User: How does a small helical protein hold a surface where oily side chains sit right among acidic and basic ones? It has to bury the grease without stranding a charge or pairing it with its own kind. The target is a bacterial Pleckstrin homology domain-containing protein, and the binder is a 65-residue minibinder.
Target sequence: MFTIPVGDLINSYDGDSKIFSFDGEVFDGFYEDLKFLKPLLFTIKLIVIEDGIHGIFTNFSTEVSYENKKTGISIPEFERIWKTQIDPLDGDDINLVNTKNMTIDLKNVIREEIIMAFHSQNL
Starting binder: MSLFERVRPAFRRLRAELRERLAPLAEDTGELEEYLAAYMRTPAVRKQQRRIVREQLREEARRRQ

Computed backbone of the complex, before any changes:
């Protein structure tokens, strides 16, 4: 569901890009007892870089419920990097391309941003 | 134990550490809370929170092996 094939893109030229948008119901079991009260919306621009792909998320929004607390989430912009190998000197924003099928998976990125946003409003 | 519960102690420790550093700069509790809220939104603190969550997600994946 949140998996993007990147084989053609990653073999393209540096700076080449593709844009994907998501507007849909969030899958069951994505996150234990957390429920999505609104569709998850975002746009991601994937840009080829020397060692991988730079992803820029924009207009990330939804509403969630956890422990009977409702939280609206709206993040104008954030970014992540996917590489084919992790270098020990890389920052903590680096993720791995699945080189078995040449895809990237957005699920944990989405989980991270939702957890952080929820706790920011409810800590 | 849910991921929300697993990250909460680390998030509270981070907040408490920042509060301790900011306390000498604030004249009263209201000003301190304002400073704390602002610092919690900075990219540096957000990055540390993300690191905490990522570590817990990796640990959960290992336990399912």
């Amino acid at each position: 569901m949140f998996t993007i094939p990147v084989g053609d893109l990653i073999n393209s030229y540096d700076g080449d890009s593709k844009i994907f948008s998501f507007d849909g119901e969030v899958f069951d079991g994505f996150y234990e007892d957390l429920k999505f009260l609104k569709p998850l919306l975002f746009t991601i621009k994937l840009i080829v870089i020397e060692d991988g792909i730079h992803g820029i998320f924009t207009n990330f929004s939804t509403e969630v419920s956890y422990e009977n607390k409702k939280t609206g989430i709206s993040i104008p912009e954030f970014e992540r990097i996917w590489k084919t190998q992790i270098d020990p000197l890389d920052g903590d924003d680096i993720n791995l391309v699945n080189t078995k099928n040449m895809t990237i998976d957005l699920k944990n990125v989405i989980r991270e941003e939702i957890i952080m946003a929820f706790h920011s409003q409810n800590l | 134990m849910s991921l929300f519960e697993r990250v909460r102690p680390a998030f509270r420790r981070l907040r408490a550490e920042l509060r301790e550093r900011l306390a000498p700069l604030a004249e009263d509790t209201g000003e301190l809370e304002e400073y704390l809220a602002a610092y919690m939104r900075t990219p540096a603190v957000r990055k540390q929170q993300r690191r905490i969550v990522r570590e817990q997600l990796r640990e959960e994946a290992r336990r399912r092996q």

Model: The target's oily center is I115, M116 and F118, with Y31, L34 and Y66 nearby. Around it lie acids (E67, D92, D93, E112, E113) and bases (R80, R111). Binder helix 1 covers the stretch from Y31 to H119, and helix 3 runs along N108 to M116 and out to the acids. Structures and binding effects alike are computed; they are plausible, but nothing here is measured.

User: Start with E5S, on helix 1. The old glutamate sits close to the target's E67, like charge near like. What happens?

Model: The mutation is predicted to be tolerated, with no real change, so the starting design remains the current lead. S5 forms an H-bond to Y66 and the clash of charges is gone, but V7 loses its contact with H119. These effects may simply offset each other.

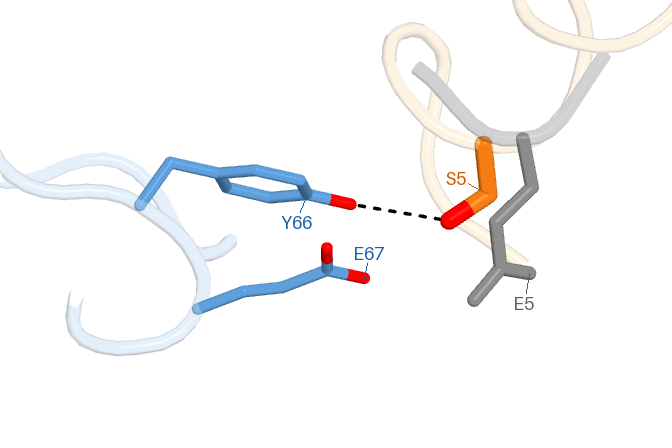
E5S on binder helix 1, with the old side chain gray, the new one orange and target residues Y66 and E67 blue. Dashes in these pictures mark polar contacts in a single prediction; the description keeps to bonds found in a majority of the models.

User: Now L3F with Q49M. L3, near the start of helix 1, rests against Y31 and I115; Q49, on helix 3, lies against M116.

Model: In silico this mutant is level with the current lead, which stays. F3 still meets Y31 and I115, and M49 still meets M116. Oily contacts replace similar ones, which probably explains the small effect.

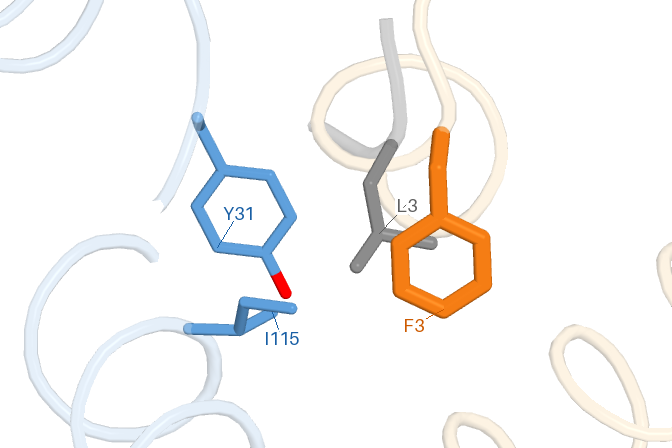
L3F on helix 1, beside target residues Y31 and I115.

User: What about F4T plus R54F? F4 nestles among Y31, L34, Y66, I115, F118 and H119, while R54 on helix 3 bonds to the backbone of D92 and I94, to the N95 side chain, and to E112 through a salt bridge.

Model: Together they are predicted to be severely damaging, and the lead is kept. The model no longer places the binder convincingly, so no new contacts can be read. Threonine is small and polar where a large oily group was, and phenylalanine cannot replace arginine's charge. Either loss could matter, and this mutant cannot separate them.

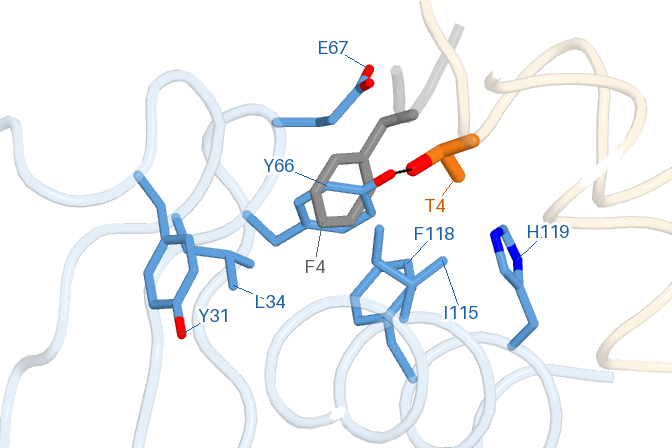
F4T on helix 1, with target residues Y31, L34, Y66, E67, I115, F118 and H119.

User: Then a gentler pair on the same lead: F4Y and R8K. R8 makes a salt bridge with E67 and lies against H119.

Model: Predicted affinity is essentially unchanged, and the lead stands. Y4 keeps Y66, I115, F118 and H119 and adds a side-chain H-bond to H119. K8 only grazes H119, and its salt bridge is gone. Tyrosine's aromatic ring probably preserves much of the oily contact.

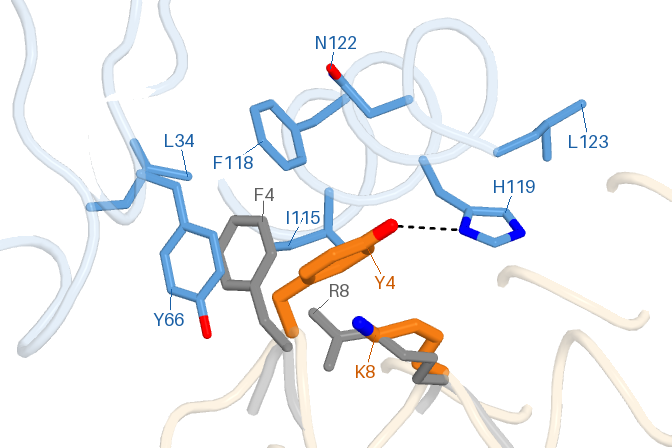
F4Y and R8K on helix 1, near target residues L34, Y66, I115, F118, H119, N122 and L123.

User: Next, V7S with R15A, both on helix 1. V7 touches H119, and R15 lies along L123.

Model: This mutant is far superior by the computed score and becomes the current lead. S7 just brushes I115 and H119, while A15 still meets L123. Elsewhere, the backbone of L3 gains an H-bond to Y31 and M40 reaches S120. Smaller side chains may let helix 1 settle better, but the contacts don't fully explain so large a gain, nor say which mutation earns it.

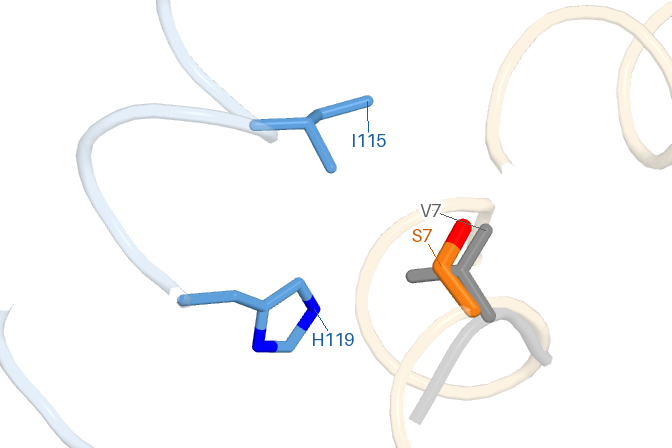
V7S on helix 1, facing target residues I115 and H119.

User: With S7 and A15 carried forward, try R13K. R13 is on helix 1 but has no steady contact with the target.

Model: The score barely moves, so the lead is unchanged. K13 has no steady target contact either. Swapping one positive side chain for another away from the interface would be expected to do little.

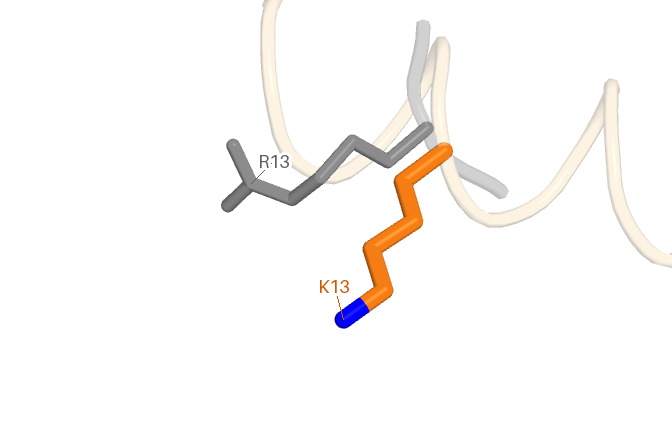
R13K on helix 1, where no target residue is close enough to be drawn.

User: E5K and Q49P, then. E5 is still near E67, and Q49 now adds an H-bond to S120 to its contact with M116.

Model: The pair is predicted to diminish binding, and the lead stays. K5 only skims Y66 and E67, without a salt bridge, and P49 hardly meets M116. R50 trades its salt bridge with D93 for ones with E112 and E113. Proline disrupts helices, a likely problem in the middle of helix 3, though K5 may share the blame.

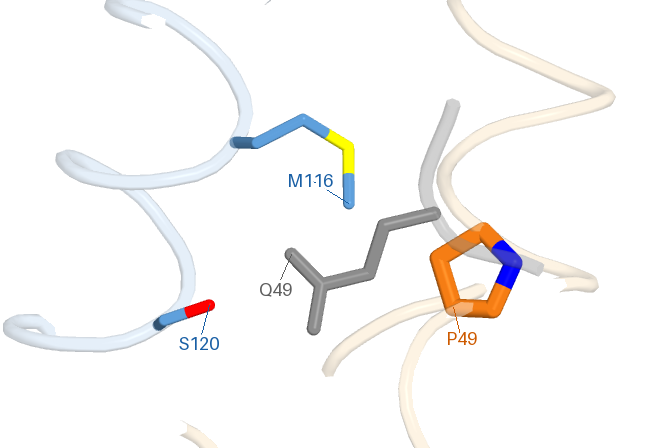
Q49P on helix 3, near target residues M116 and S120.

User: How about L3W with Q49V? In the lead, L3 rests against Y31 and I115 and its backbone bonds to Y31; Q49 holds M116 and S120.

Model: It underperforms the lead in silico by a wide margin and is dropped. W3 spreads over F30, Y31 and I115, but its backbone bond to Y31 is lost. V49 keeps M116 and gives up S120. Tryptophan may simply be too bulky here, though the two mutations can't be separated.

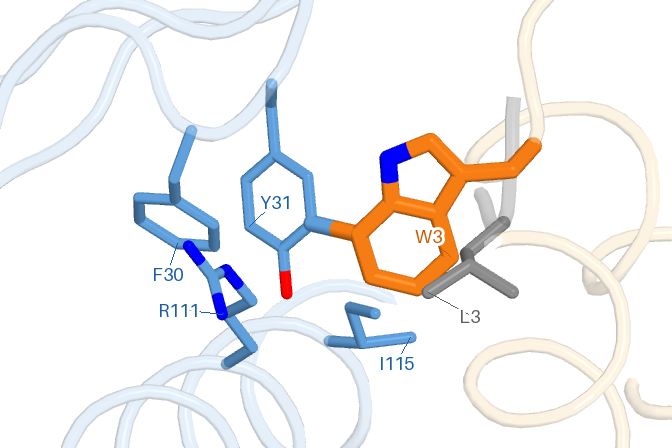
L3W on helix 1, beside target residues F30, Y31, R111 and I115.

User: A single change now: V53L. V53 sits on helix 3 against E112 and I115.

Model: Predicted affinity is lower, so V53 stays in the lead. L53 keeps both contacts and adds M116, yet L3 and F4 lose their contacts with Y31. The larger side chain possibly shifts the binder enough to cost more than it gains.

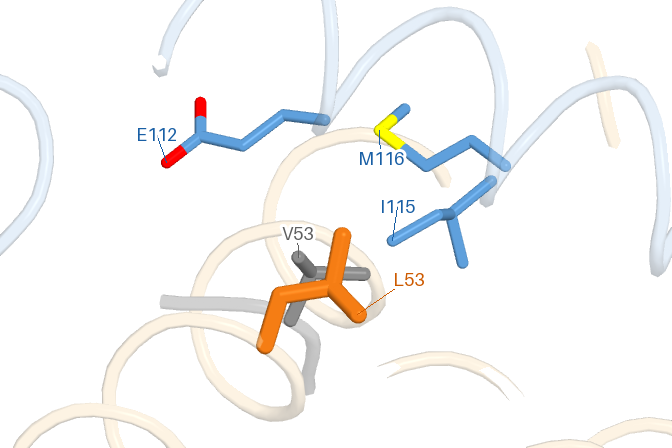
V53L on helix 3, with target residues E112, I115 and M116.

User: What of R19L and R50E? R19, on helix 1, grazes L123. R50, on helix 3, pairs with D93, lies against M116 and sits uncomfortably near R80.

Model: This mutant is inferior by the score, and the lead is retained. E50 now pairs with R80 but faces E113, a like charge, while L19 has no steady contact. Reversing the charge seems to swap one repulsion for another, though R19L may also contribute.

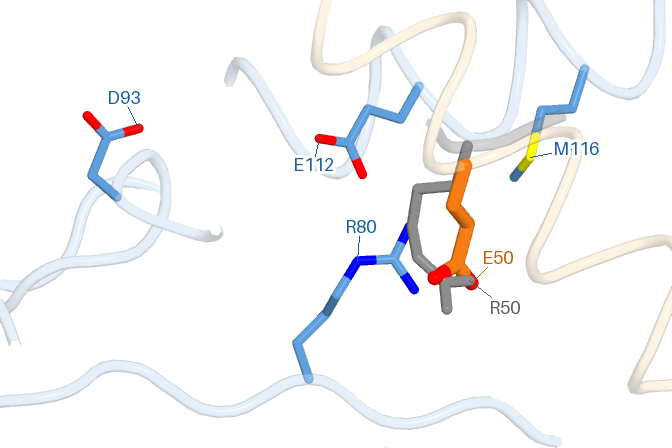
R50E on helix 3, among target residues R80, D93, E112 and M116.

User: Back to position 53, this time V53K. The valine still rests against E112 and I115.

Model: The mutation is predicted to be highly damaging, and the lead keeps its valine. No trustworthy placement comes out of the model, so there are no new contacts to interpret. E112 might have welcomed a positive charge, but a long charged chain probably suits the oily I115 poorly.

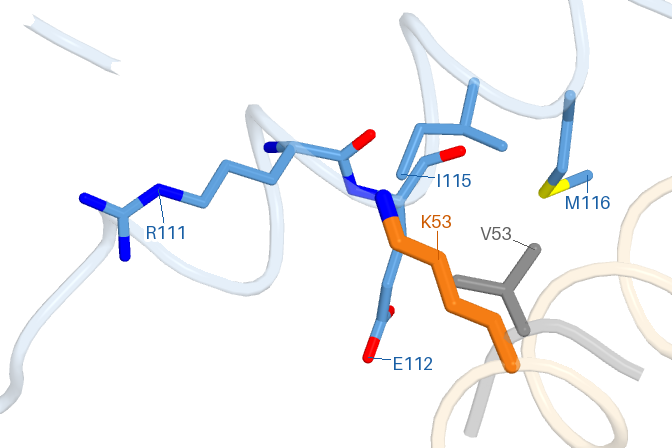
V53K laid onto the earlier design's pose, with target residues R111, E112, I115 and M116.

User: And F4Y alone, on the current lead? F4 meets Y31, L34, Y66, I115 and F118, and its backbone bonds to H119.

Model: It is predicted to be tolerated, with neither gain nor loss worth carrying forward. Y4 keeps Y66, I115 and F118, touches H119, and retains the backbone bond, but leaves Y31 and L34. R8 loses its salt bridge with E67 as E60 gains one with R111. The similar size and aromatic ring plausibly explain the near-tie.

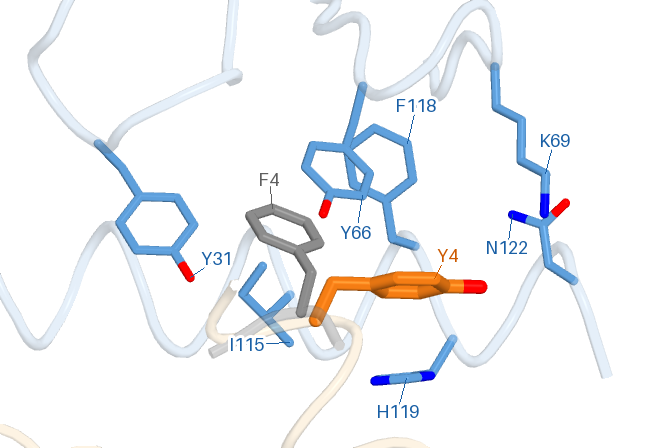
F4Y on helix 1, near target residues Y31, Y66, K69, I115, F118, H119 and N122.

User: Same position, different chemistry: F4M, again replacing the phenylalanine in that oily pocket.

Model: The mutation is predicted to boost binding, and M4 joins the current lead. Methionine touches Y66, I115, F118 and H119 and keeps the backbone bond to H119. Y4 has those same contacts, so they don't explain the gain. Methionine's flexible oily chain may fit better than a rigid ring.

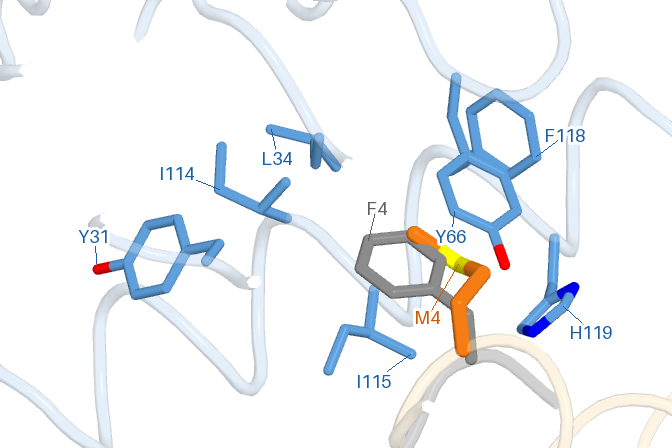
F4M on helix 1, with target residues Y31, L34, Y66, I114, I115, F118 and H119.

User: On the lead with M4, consider E5Y and Q49Y. E5 lies near E67, and Q49 against M116.

Model: The pair is predicted to be strongly damaging and goes no further. The backbone at Y5 bonds to Y66, and Y49 still rests against M116. However, M40 loses S120 and R46 loses M116. Two bulky rings may crowd the interface, but their separate effects are unknown.

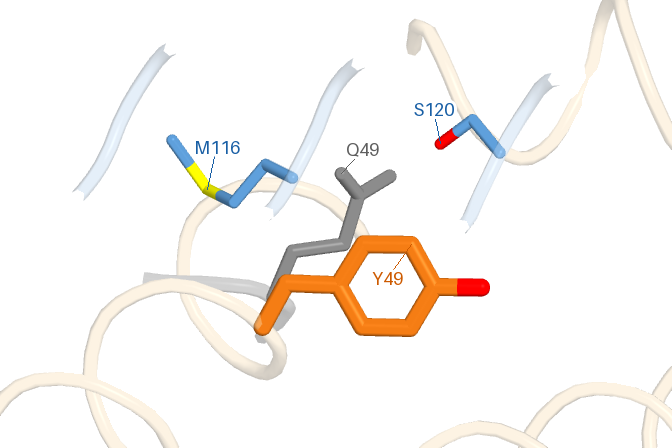
Q49Y on helix 3, facing target residues M116 and S120.

User: Now L3V with L57M. L3 lies against I115 and its backbone bonds to E32; L57, on helix 3, touches N108 and E112.

Model: This mutant outperforms the lead in silico and replaces it. V3 keeps I115 but not the backbone bond, and M57 covers R111 as well as N108 and E112. Methionine's longer chain may help with that reach, though the credit belongs to the pair until each is tested alone.

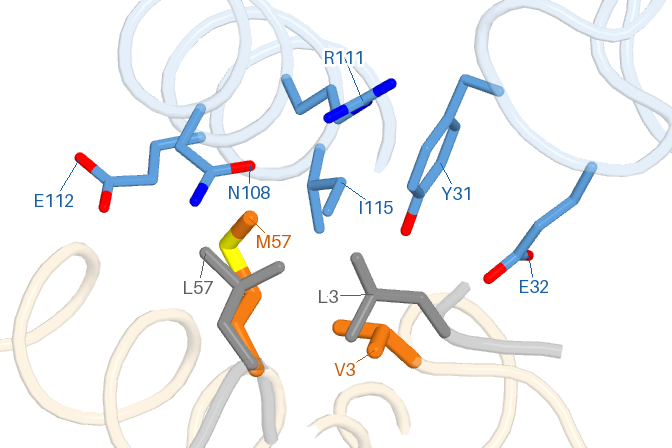
L3V and L57M, with target residues Y31, E32, N108, R111, E112 and I115.

User: With V3 and M57 in place, what do S2Y and R8D do? S2, in the loop before helix 1, has an H-bond to E32, and R8 pairs with E67 while lying against H119.

Model: Predicted affinity is much lower, and the lead remains. Y2 finds no steady contact. D8 still meets H119, but its negative charge now sits near the acidic E67, a probable source of repulsion. The loss of the S2 bond may also count.

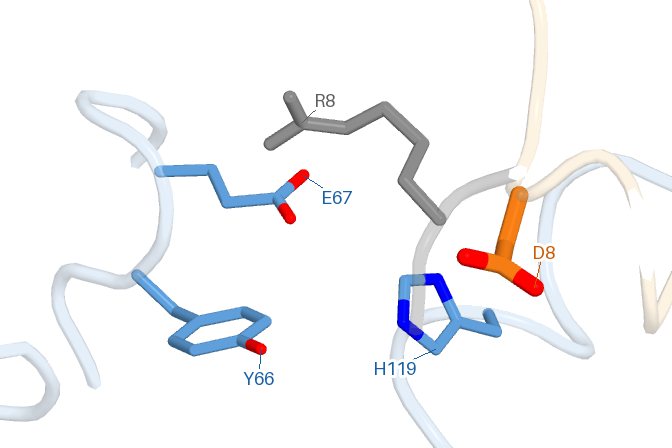
R8D on helix 1, beside target residues Y66, E67 and H119.

User: Suppose R8 becomes leucine instead, R8L, with nothing else changed. The same E67 and H119 contacts are at stake.

Model: The result is a near-tie, so the lead keeps R8. L8 rests against H119 without the salt bridge to E67. An uncharged side chain at least avoids repelling E67, and the lost pairing appears to cost little overall.

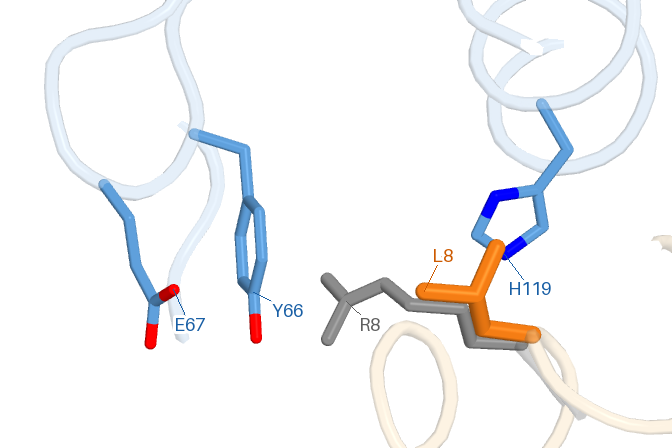
R8L on helix 1, beside target residues Y66, E67 and H119.

User: R50I and R58K, both on helix 3? R50 pairs with D93, touches M116 and crowds R80; R58 barely reaches D92.

Model: Together they are predicted to be neutral, and the lead is unchanged. I50 lies against R80, D93 and M116, while K58 makes no steady contact. Losing the salt bridge with D93 may be balanced by removing the repulsion from R80.

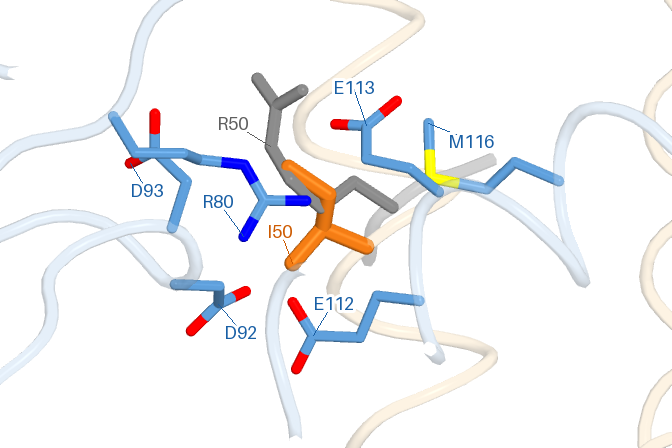
R50I on helix 3, among target residues R80, D92, D93, E112, E113 and M116.

User: And S2K with R46Y? S2 bonds to E32. R46, on helix 3, pairs with E113 and rests against M116, though R80 is close.

Model: The pair is predicted to diminish binding, so the lead stays. K2 touches E32 and pairs with D33; Y46 bonds to R80 and E113 and still meets M116. On paper these contacts look good. M4 loses Y31, but so it does in the R8L and R50I mutants, which hold level. The contacts don't explain this result.

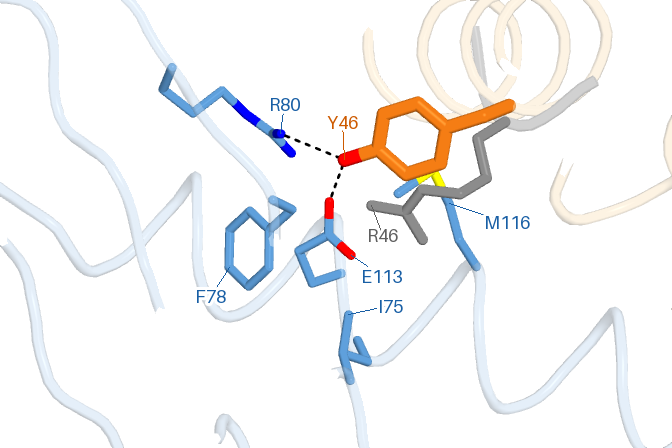
R46Y on helix 3, with target residues I75, F78, R80, E113 and M116.

User: Which design comes out best overall?

Model: The lead carrying L3V, F4M, V7S, R15A and L57M, predicted to be far better than the starting design. M4 sits among Y31, Y66, I115, F118 and H119, V53 and M57 cover the target helix, and R54 keeps its bonds around D92, I94, N95 and E112.
Final binder: MSVMERSRPAFRRLAAELRERLAPLAEDTGELEEYLAAYMRTPAVRKQQRRIVREQMREEARRRQ

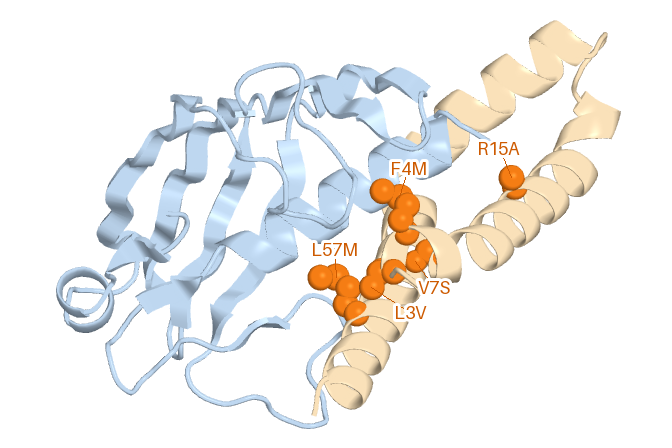
The whole final complex, with the target pale blue, the binder pale orange and the side chains that differ from the start as orange spheres.

User: So what does this target want from a binder?

Model: The predictions favor an oily core with well-placed charges around it. At position 4, use a large oily side chain: methionine scores best, phenylalanine and tyrosine are workable, and small, polar threonine appears only in a failed pair. Position 53 gives the clearest lesson, since leucine and lysine each hurt on their own: keep the compact, oily valine against I115 and E112.

At positions 3 and 57, valine and methionine help as a pair. Phenylalanine at 3 is tolerated alongside Q49M, whereas tryptophan appears in a poor pair. Small residues at 7 and 15 bring a large joint gain, still undivided.

For charge, avoid placing an acid at position 8 near E67; arginine and leucine both serve there. Position 50 accepts arginine or, paired with R58K, isoleucine, while glutamate comes with a loss. R54 and R46 make useful-looking polar contacts and are best kept, though each was replaced only alongside another mutation. Serine at 5 is harmless, while lysine and tyrosine there occur only in losing pairs. At 49, glutamine is the safe choice: methionine is tolerated in a pair, but proline, valine and tyrosine all come with losses. Where mutations were paired, testing them singly is the natural next step.